# Single and paired changes in an antibody Fv designed against a Streptomyces SRPBCC protein

The target was an SRPBCC domain-containing protein from Streptomyces microflavus.

Target sequence: MPTGLTRDAGWEIGASRTIHRSPQAVWEFITGPEGAALWLSAEGPLPKEKGAPYRTADGTRGEIRSYHPGDRVRLTHGTSTVQVTVTPGSSEGRAVLRFHQERLASAEEREERRTYWKGVLDRVEAELA

Starting Fv, numbered sequentially along each chain: VH: DVKLVESGGGLVKPGGSLKLSCAASGFKYKFGGMSWVRQTPEKRLEWVAIINGDGDETYYSDSVKGRFTISRDNAKNTLYLQMSSLKSEDTAMYYCTRTPSFGFAALFLAYWGQGTSVTVSS VL: DIQMTQSPASLSASVGETVTITCRASGNILIYLAWYQQKQGKSPQLLVYNKNWRADGVPSRFSGSGSGTQYSLKINSLQPEDFGSYYCQHRYNGRATFGGGTKLEIK

The two are predicted to dock like this:
Amino acid sequence: MPTGLTRDAGWEIGASRTIHRSPQAVWEFITGPEGAALWLSAEGPLPKEKGAPYRTADGTRGEIRSYHPGDRVRLTHGTSTVQVTVTPGSSEGRAVLRFHQERLASAEEREERRTYWKGVLDRVEAELA
Amino acid sequence: DVKLVESGGGLVKPGGSLKLSCAASGFKYKFGGMSWVRQTPEKRLEWVAIINGDGDETYYSDSVKGRFTISRDNAKNTLYLQMSSLKSEDTAMYYCTRTPSFGFAALFLAYWGQGTSVTVSS
Amino acid sequence: DIQMTQSPASLSASVGETVTITCRASGNILIYLAWYQQKQGKSPQLLVYNKNWRADGVPSRFSGSGSGTQYSLKINSLQPEDFGSYYCQHRYNGRATFGGGTKLEIK
Repeated sequence: MPTGLTRDAGWEIGASRTIHRSPQAVWEFITGPEGAALWLSAEGPLPKEKGAPYRTADGTRGEIRSYHPGDRVRLTHGTSTVQVTVTPGSSEGRAVLRFHQERLASAEEREERRTYWKGVLDRVEAELA
Repeated sequence: DVKLVESGGGLVKPGGSLKLSCAASGFKYKFGGMSWVRQTPEKRLEWVAIINGDGDETYYSDSVKGRFTISRDNAKNTLYLQMSSLKSEDTAMYYCTRTPSFGFAALFLAYWGQGTSVTVSS
Repeated sequence: DIQMTQSPASLSASVGETVTITCRASGNILIYLAWYQQKQGKSPQLLVYNKNWRADGVPSRFSGSGSGTQYSLKINSLQPEDFGSYYCQHRYNGRATFGGGTKLEIK
């Protein structure tokens, strides 16, 4: 199989970064109005309930599939699925922020998503610095 | 370089129809939303319509709902605006704009074309 | 829907001066605000989004600020290329609303 393709999940990509802030601070940012606009293009804070709908600026629909406060959220984005996780880093005051997207339609989309998620991580790191 | 080029504007009588086109290049067209924004002779900016990357979600301002149809052809990298039942208040410069599905500025209009002029008058 | 009231409608200033343009929203818009610049004969260009993030390539003399219902664009040390029109914009629930614009003219 080509890199980034799986039988059950389609094309997928993951990116992670150690952020020099507590897991709680990172989680509160990524689920708040600034963070949700940044990484999801949502027009409000991230919904916190399974089944809750959201929309992006261009009208793409999605819904929350699972929500574990301070830990992870999984949601649909059009025909794809995104998971965001925050875990403690190797030392106090650090966290690992990870974005994973699956069910992408092509290798071309996977490459575009790689660039996108790395850019999101750069901006989150700068915002929380 | 991102490039958006509008065409199809012109002079039309009230009640008439006109179809605008926007040719897009310099980016992965199918991965981003597109919209139309118009600028009136009084220099006010008014959002007209938006369509998502796949083309299956569309939204319209109340002033054009039912009269205008936004569409896209991802194979040709082209955005369209079909305008019907045109009124004098539809007179404006029409801009093609890009709203990515994801991205740092996806809530806002990062890329604009040069515009195409529409005049609706007797 | 949120109404955006932009002021002043026009403003005269000299090169090197600092100016501030204001947008007032009819309700709390948190961070969902952008500023656009339109030079004479050109299309608008994004300057600032999410209230205070500068778009790529925008000089640091442009800064956004505000919270709740009141937002400002500040232009420090005006340059000749800064004269033109400025618009704020709010976006919510798929709809966009622009302020009425501010024409910035050389004194």

All structures and binding effects reported here were computed, not measured in a laboratory.

## VH G53R

As a result of VH G53R, predicted affinity rose above that of the starting design. This CDR-H2 glycine had only grazed target D58, whereas arginine formed a salt bridge with target E109. VH F31 gained packing on target E112, while VH K28 lost its bridge to target E108 and VH F102 left target L40. A long, positive side chain plausibly suited this acidic helix. The mutant became the current lead.

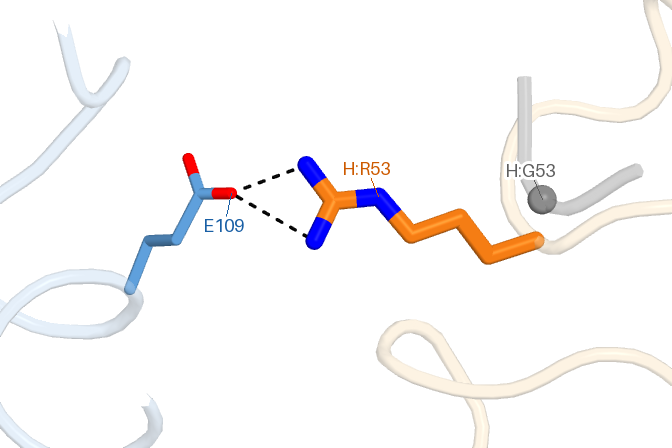
VH G53R beside target E109, with the old side chain gray, the new one orange and target residues blue. Throughout, dashed lines are the polar contacts of just the one model drawn; the discussion ignores those that don't recur across predictions.

## VH G103E with VL G94P

The binder with VH G103E and VL G94P was predicted to underperform the current lead by a wide margin. The CDR-H3 glycine had lain lightly against target L38 and Y116, and the CDR-L3 glycine against target E43. The mutant could not be placed reliably on the target, so contacts offered no explanation, and neither change could be blamed alone.

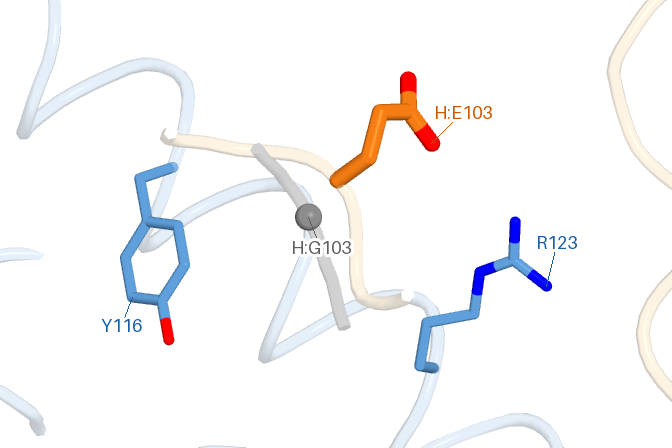
VH G103E with target Y116 and R123.

## VH G33S

The VH G33S mutant's predicted affinity sank below that of the current lead. Glycine in CDR-H1 had brushed target D58, but serine made no lasting contact. VH N52 lost its packing on D58, and VH Y59 on target R55 and G59, despite new CDR-L1 contacts. Even a small side chain may have disturbed the fit against this target loop.

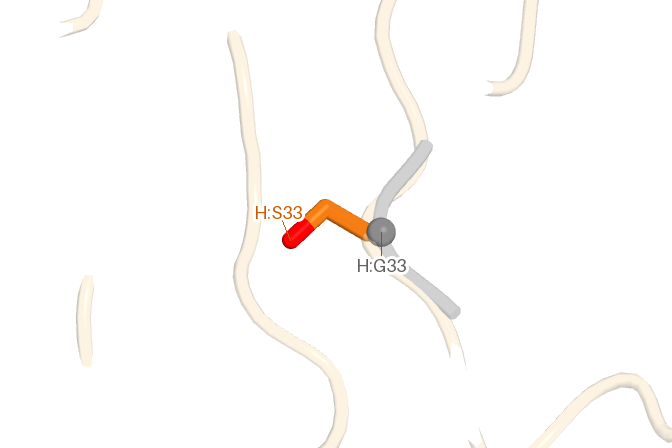
VH G33S, with the old binder laid onto the new pose and no target residue near enough to draw.

## VH F31Y/G103L

When modeled, VH F31Y/G103L appeared to impair binding. Tyrosine kept the phenylalanine's packing on target E108, E109 and E112 and added a hydrogen bond to E108. Leucine, like the glycine before it, only skimmed target Y116, and it no longer touched target L38. These contacts did not account for the decline, which could have come from either change.

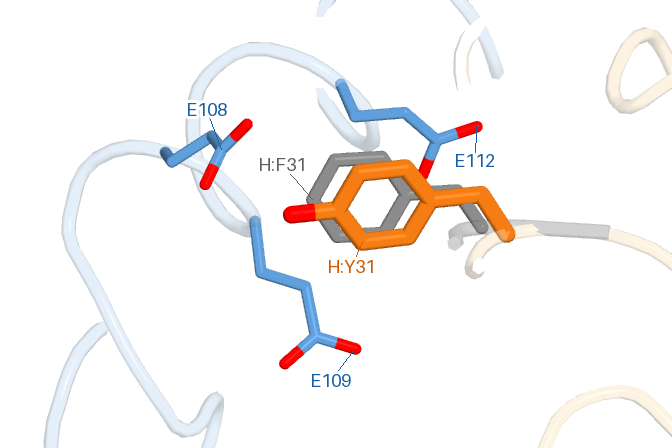
VH F31Y with target E108, E109 and E112.

## VL Y49V

With VL Y49V, the binder was expected to bind the target better. The framework tyrosine had hydrogen-bonded to target R123, whereas valine made no stable contact. However, VH G103 gained a backbone-to-backbone hydrogen bond with target L38. Removing the bulky ring may have let CDR-H3 settle against the target. This mutant, which retained VH G53R, became the current lead.

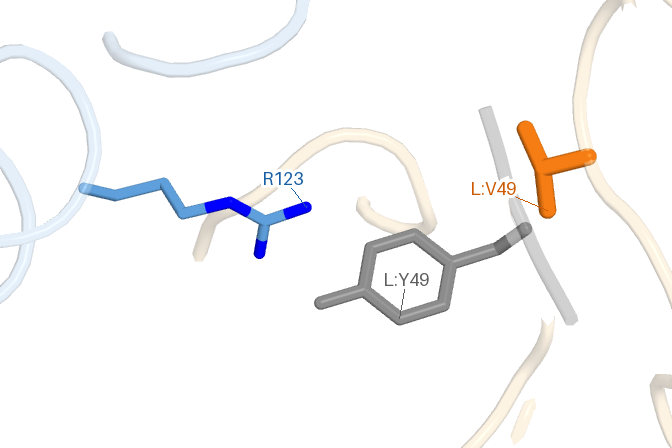
VL Y49V with target R123.

## VL Y32L

According to the structural model, VL Y32L decreased binding. The CDR-L1 tyrosine had packed on target P33, E43 and G44 and hydrogen-bonded to the G44 backbone. Leucine touched only target A37. The VH G103 backbone bond and a salt bridge from VL R91 to target E43 also disappeared. The shorter, nonpolar side chain apparently could not replace the tyrosine's reach and hydroxyl.

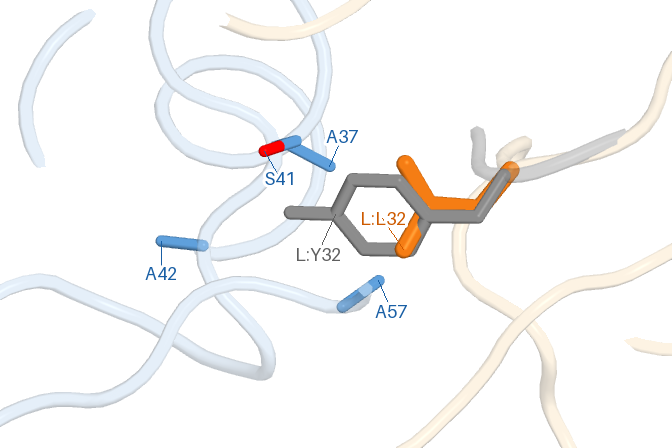
VL Y32L with target A37, S41, A42 and A57, the old binder laid onto the new pose.

## VH S101T/L107Y

Following VH S101T/L107Y in CDR-H3, much predicted affinity was lost. Threonine, like serine, made only glancing contacts. Tyrosine kept the leucine's packing on target A37, S41 and A57 and added hydrogen bonds to the S41 and A42 backbone, but gave up target E43. The VL R91 bridge to E43 also broke. The larger ring may have crowded this loop, although its effect was not isolated.

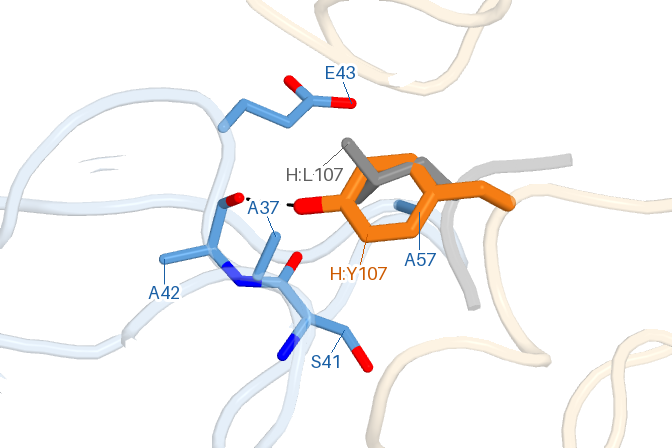
VH L107Y with target A37, S41, A42, E43 and A57.

## VH S101A with VL N93S

The binder with VH S101A and VL N93S was predicted to outbind the current lead. Alanine packed on target Y116, which the original serine had scarcely reached, consistent with a methyl group suiting an aromatic face. In CDR-L3, serine kept the asparagine's backbone hydrogen bond to target E43 and added one to target R55. Their contributions could not be separated, and both changes were carried into the new lead.

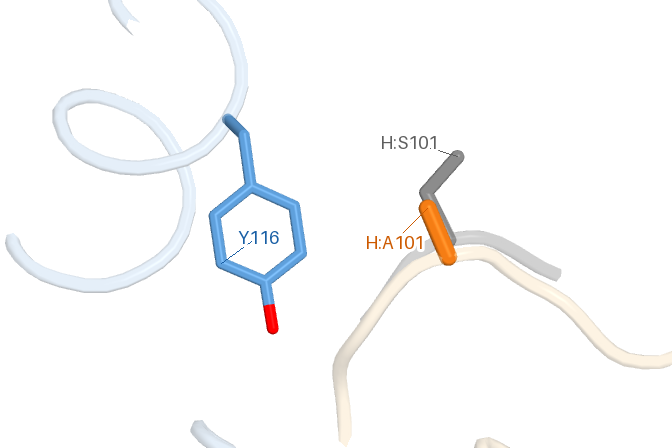
VH S101A with target Y116.

## VH G33H

The VH G33H mutant's computed affinity fell below that of the current lead, in which the glycine backbone hydrogen-bonded to target D58. Histidine also bonded to D58 and packed on it, but the binder shifted. VH F102 gained contacts, while VH K30, F31 and N52 lost theirs with target E108, E112 and G59, respectively. Accommodating the ring probably cost more than it returned.

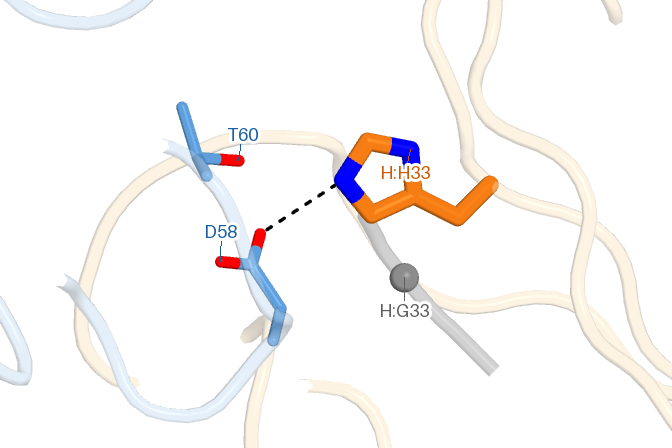
VH G33H with target D58 and T60.

## VH G32N/G103I

In the model, VH G32N/G103I appeared to impair binding severely. Neither new side chain held a contact, so VH G32's light touch on target D58 and VH G103's backbone bond to target L38 both vanished. The binder moved, also breaking the VH G33 bond to D58. Either glycine may have allowed a close approach or backbone shape that a larger residue could not.

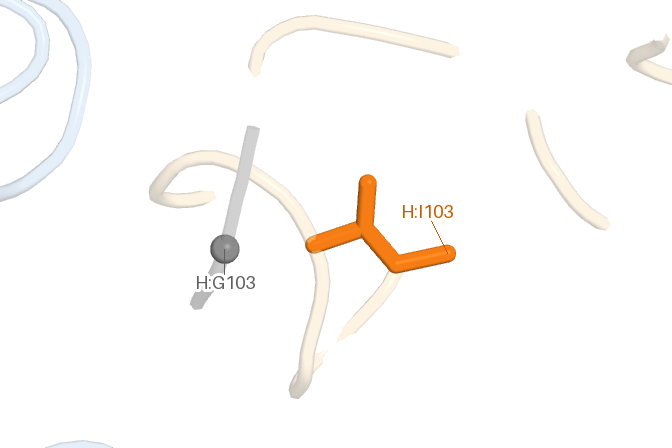
VH G103I, with the old binder laid onto the new pose and no target residue within drawing range.

## VL I31G

With VL I31G, the binder was expected to bind far worse. The CDR-L1 isoleucine had packed on target E34, and glycine left nothing in its place. VH A101 and F104 also lost packing on target Y116 and E127, respectively, although other VH contacts formed. The large effect suggested that isoleucine steadied the loop as well as touching the target.

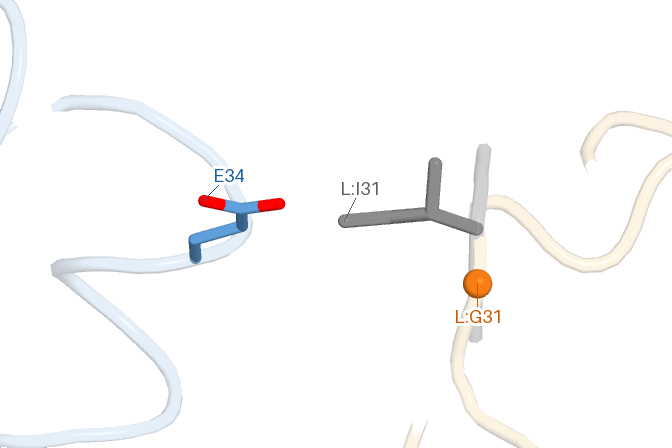
VL I31G with target E34.

## VL Y32F

The structural model indicated that VL Y32F decreased binding. In the current lead, tyrosine packed on target P33 and G44 and hydrogen-bonded to the P33 backbone. Phenylalanine instead lay against target A37, S41, A42, E43 and A57 in a shifted pose that lost the salt bridge from VH E57 to target R61. Since leucine had also fared worse, the hydroxyl probably helped position the binder.

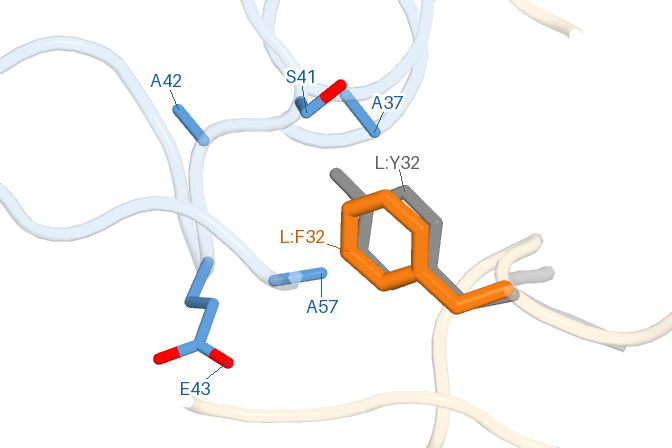
VL Y32F with target A37, S41, A42, E43 and A57, the old binder laid onto the new pose.

## VL R91L

As a result of VL R91L, predicted affinity dropped sharply. The CDR-L3 arginine had packed on target E43 and A57, forming a salt bridge with the first and a hydrogen bond to the backbone of the second. Leucine kept only the A57 packing, and the pose shifted at the expense of several VH contacts. Arginine's charge and hydrogen-bond donors evidently helped anchor both target loops.

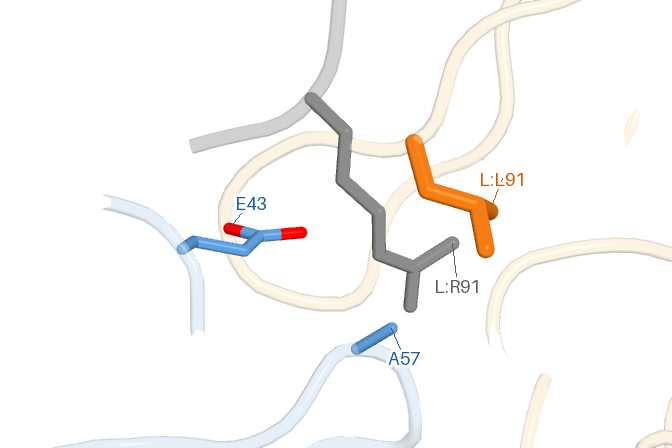
VL R91L with target E43 and A57.

## VH F102M

The binder with VH F102M was predicted to underperform the current lead. The CDR-H3 phenylalanine had covered target Y116, G119 and V120, whereas methionine missed V120. Neighboring VH A101, G103 and A106 also lost contacts. A rigid, flat ring probably fitted this helix surface and supported the loop better than a flexible chain.

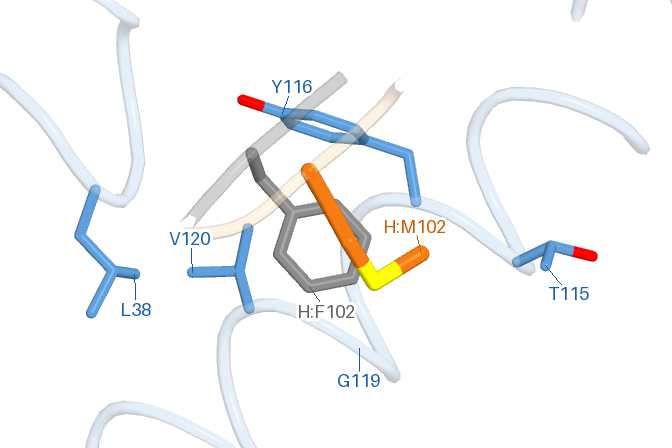
VH F102M with target L38, T115, Y116, G119 and V120.

## VH G33S in a later background

Made this time in the current lead, VH G33S sent predicted affinity far lower. The glycine's backbone bond to target D58 gave way to a faint contact, the binder shifted, and VH N52 and Y59 lost packing on target G59. The penalty exceeded the earlier one, perhaps because there was now a hydrogen bond to lose.

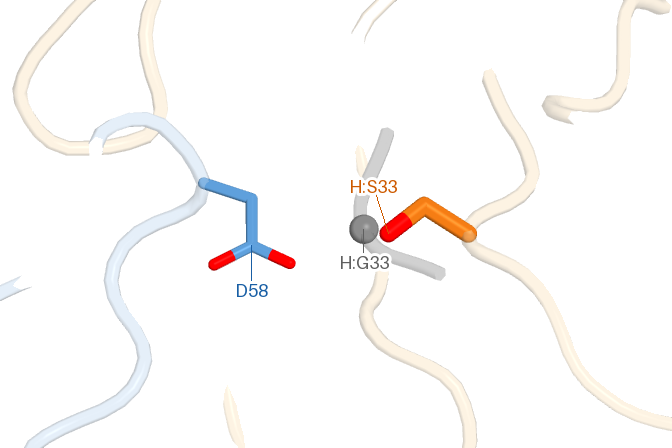
VH G33S with target D58.

## VL Y92P

When VL Y92P was modeled, it appeared to weaken binding. Both tyrosine and proline only grazed target E43, with proline also brushing target A57, so direct contacts explained little. VH A101, A106 and L107 lost packing on target Y116, S41 and E43, respectively. Proline may have reshaped CDR-L3 and unsettled the adjacent CDR-H3.

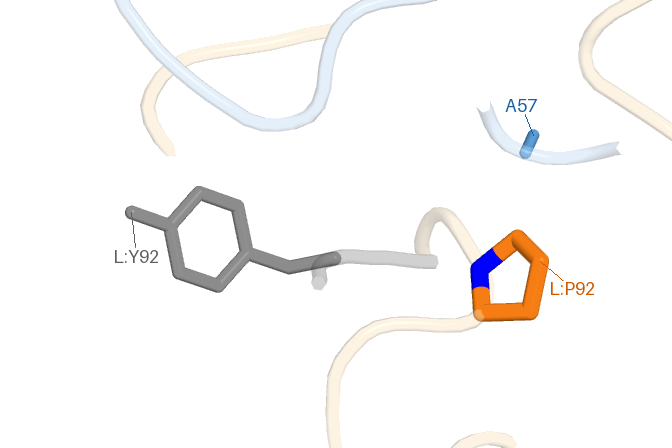
VL Y92P with target A57, the old binder laid onto the new pose.

## Final design and target preferences

The best design combined VH G53R/S101A with VL Y49V/N93S. It was predicted to bind far better than the starting Fv, through a confidently modeled interface.

Final sequence: VH: DVKLVESGGGLVKPGGSLKLSCAASGFKYKFGGMSWVRQTPEKRLEWVAIINRDGDETYYSDSVKGRFTISRDNAKNTLYLQMSSLKSEDTAMYYCTRTPAFGFAALFLAYWGQGTSVTVSS VL: DIQMTQSPASLSASVGETVTITCRASGNILIYLAWYQQKQGKSPQLLVVNKNWRADGVPSRFSGSGSGTQYSLKINSLQPEDFGSYYCQHRYSGRATFGGGTKLEIK

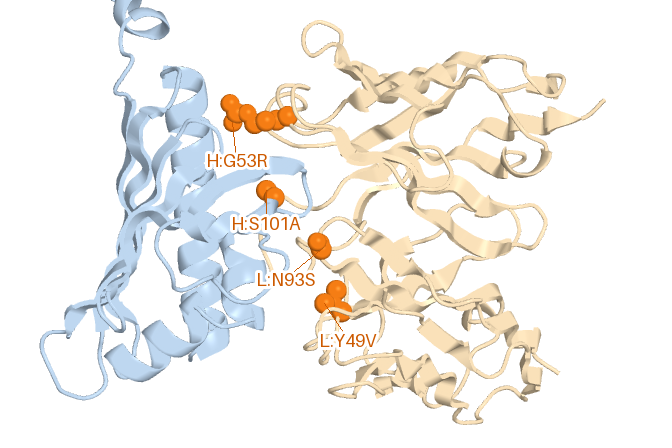
The whole final complex, with the target pale blue, the binder pale orange and side chains that differ from the start as orange spheres.

The predictions favored long, positive side chains opposite the target's glutamates: arginine at VH 53 for E109 and at VL 91 for E43. The final model also paired VH K30 with target E108, VL K51 with target E34 and VH E57 with target R61, although these positions were not varied.

The preferred nonpolar contacts were phenylalanine at VH 102 against target Y116, G119 and V120, and isoleucine at VL 31 against target E34. VL 32 favored tyrosine, whose hydroxyl could reach the target backbone. VH F31, F104 and L107 supplied further packing.

Elsewhere, small residues were favored: glycine at VH 33 beside target D58, and valine over tyrosine at VL 49. Alanine at VH 101 and serine at VL 93 were supported only as a pair. Glycine at VH 103 also seemed worth keeping, though it was never replaced alone.

The predictions argued against adding side chains where the binder's backbone met the target, introducing proline at VL 92, or stripping charge, hydroxyl or bulk from the anchors at VL 91, 32 and 31. Extra local contacts generally did not help when they came with a shifted pose or losses across the rest of the interface.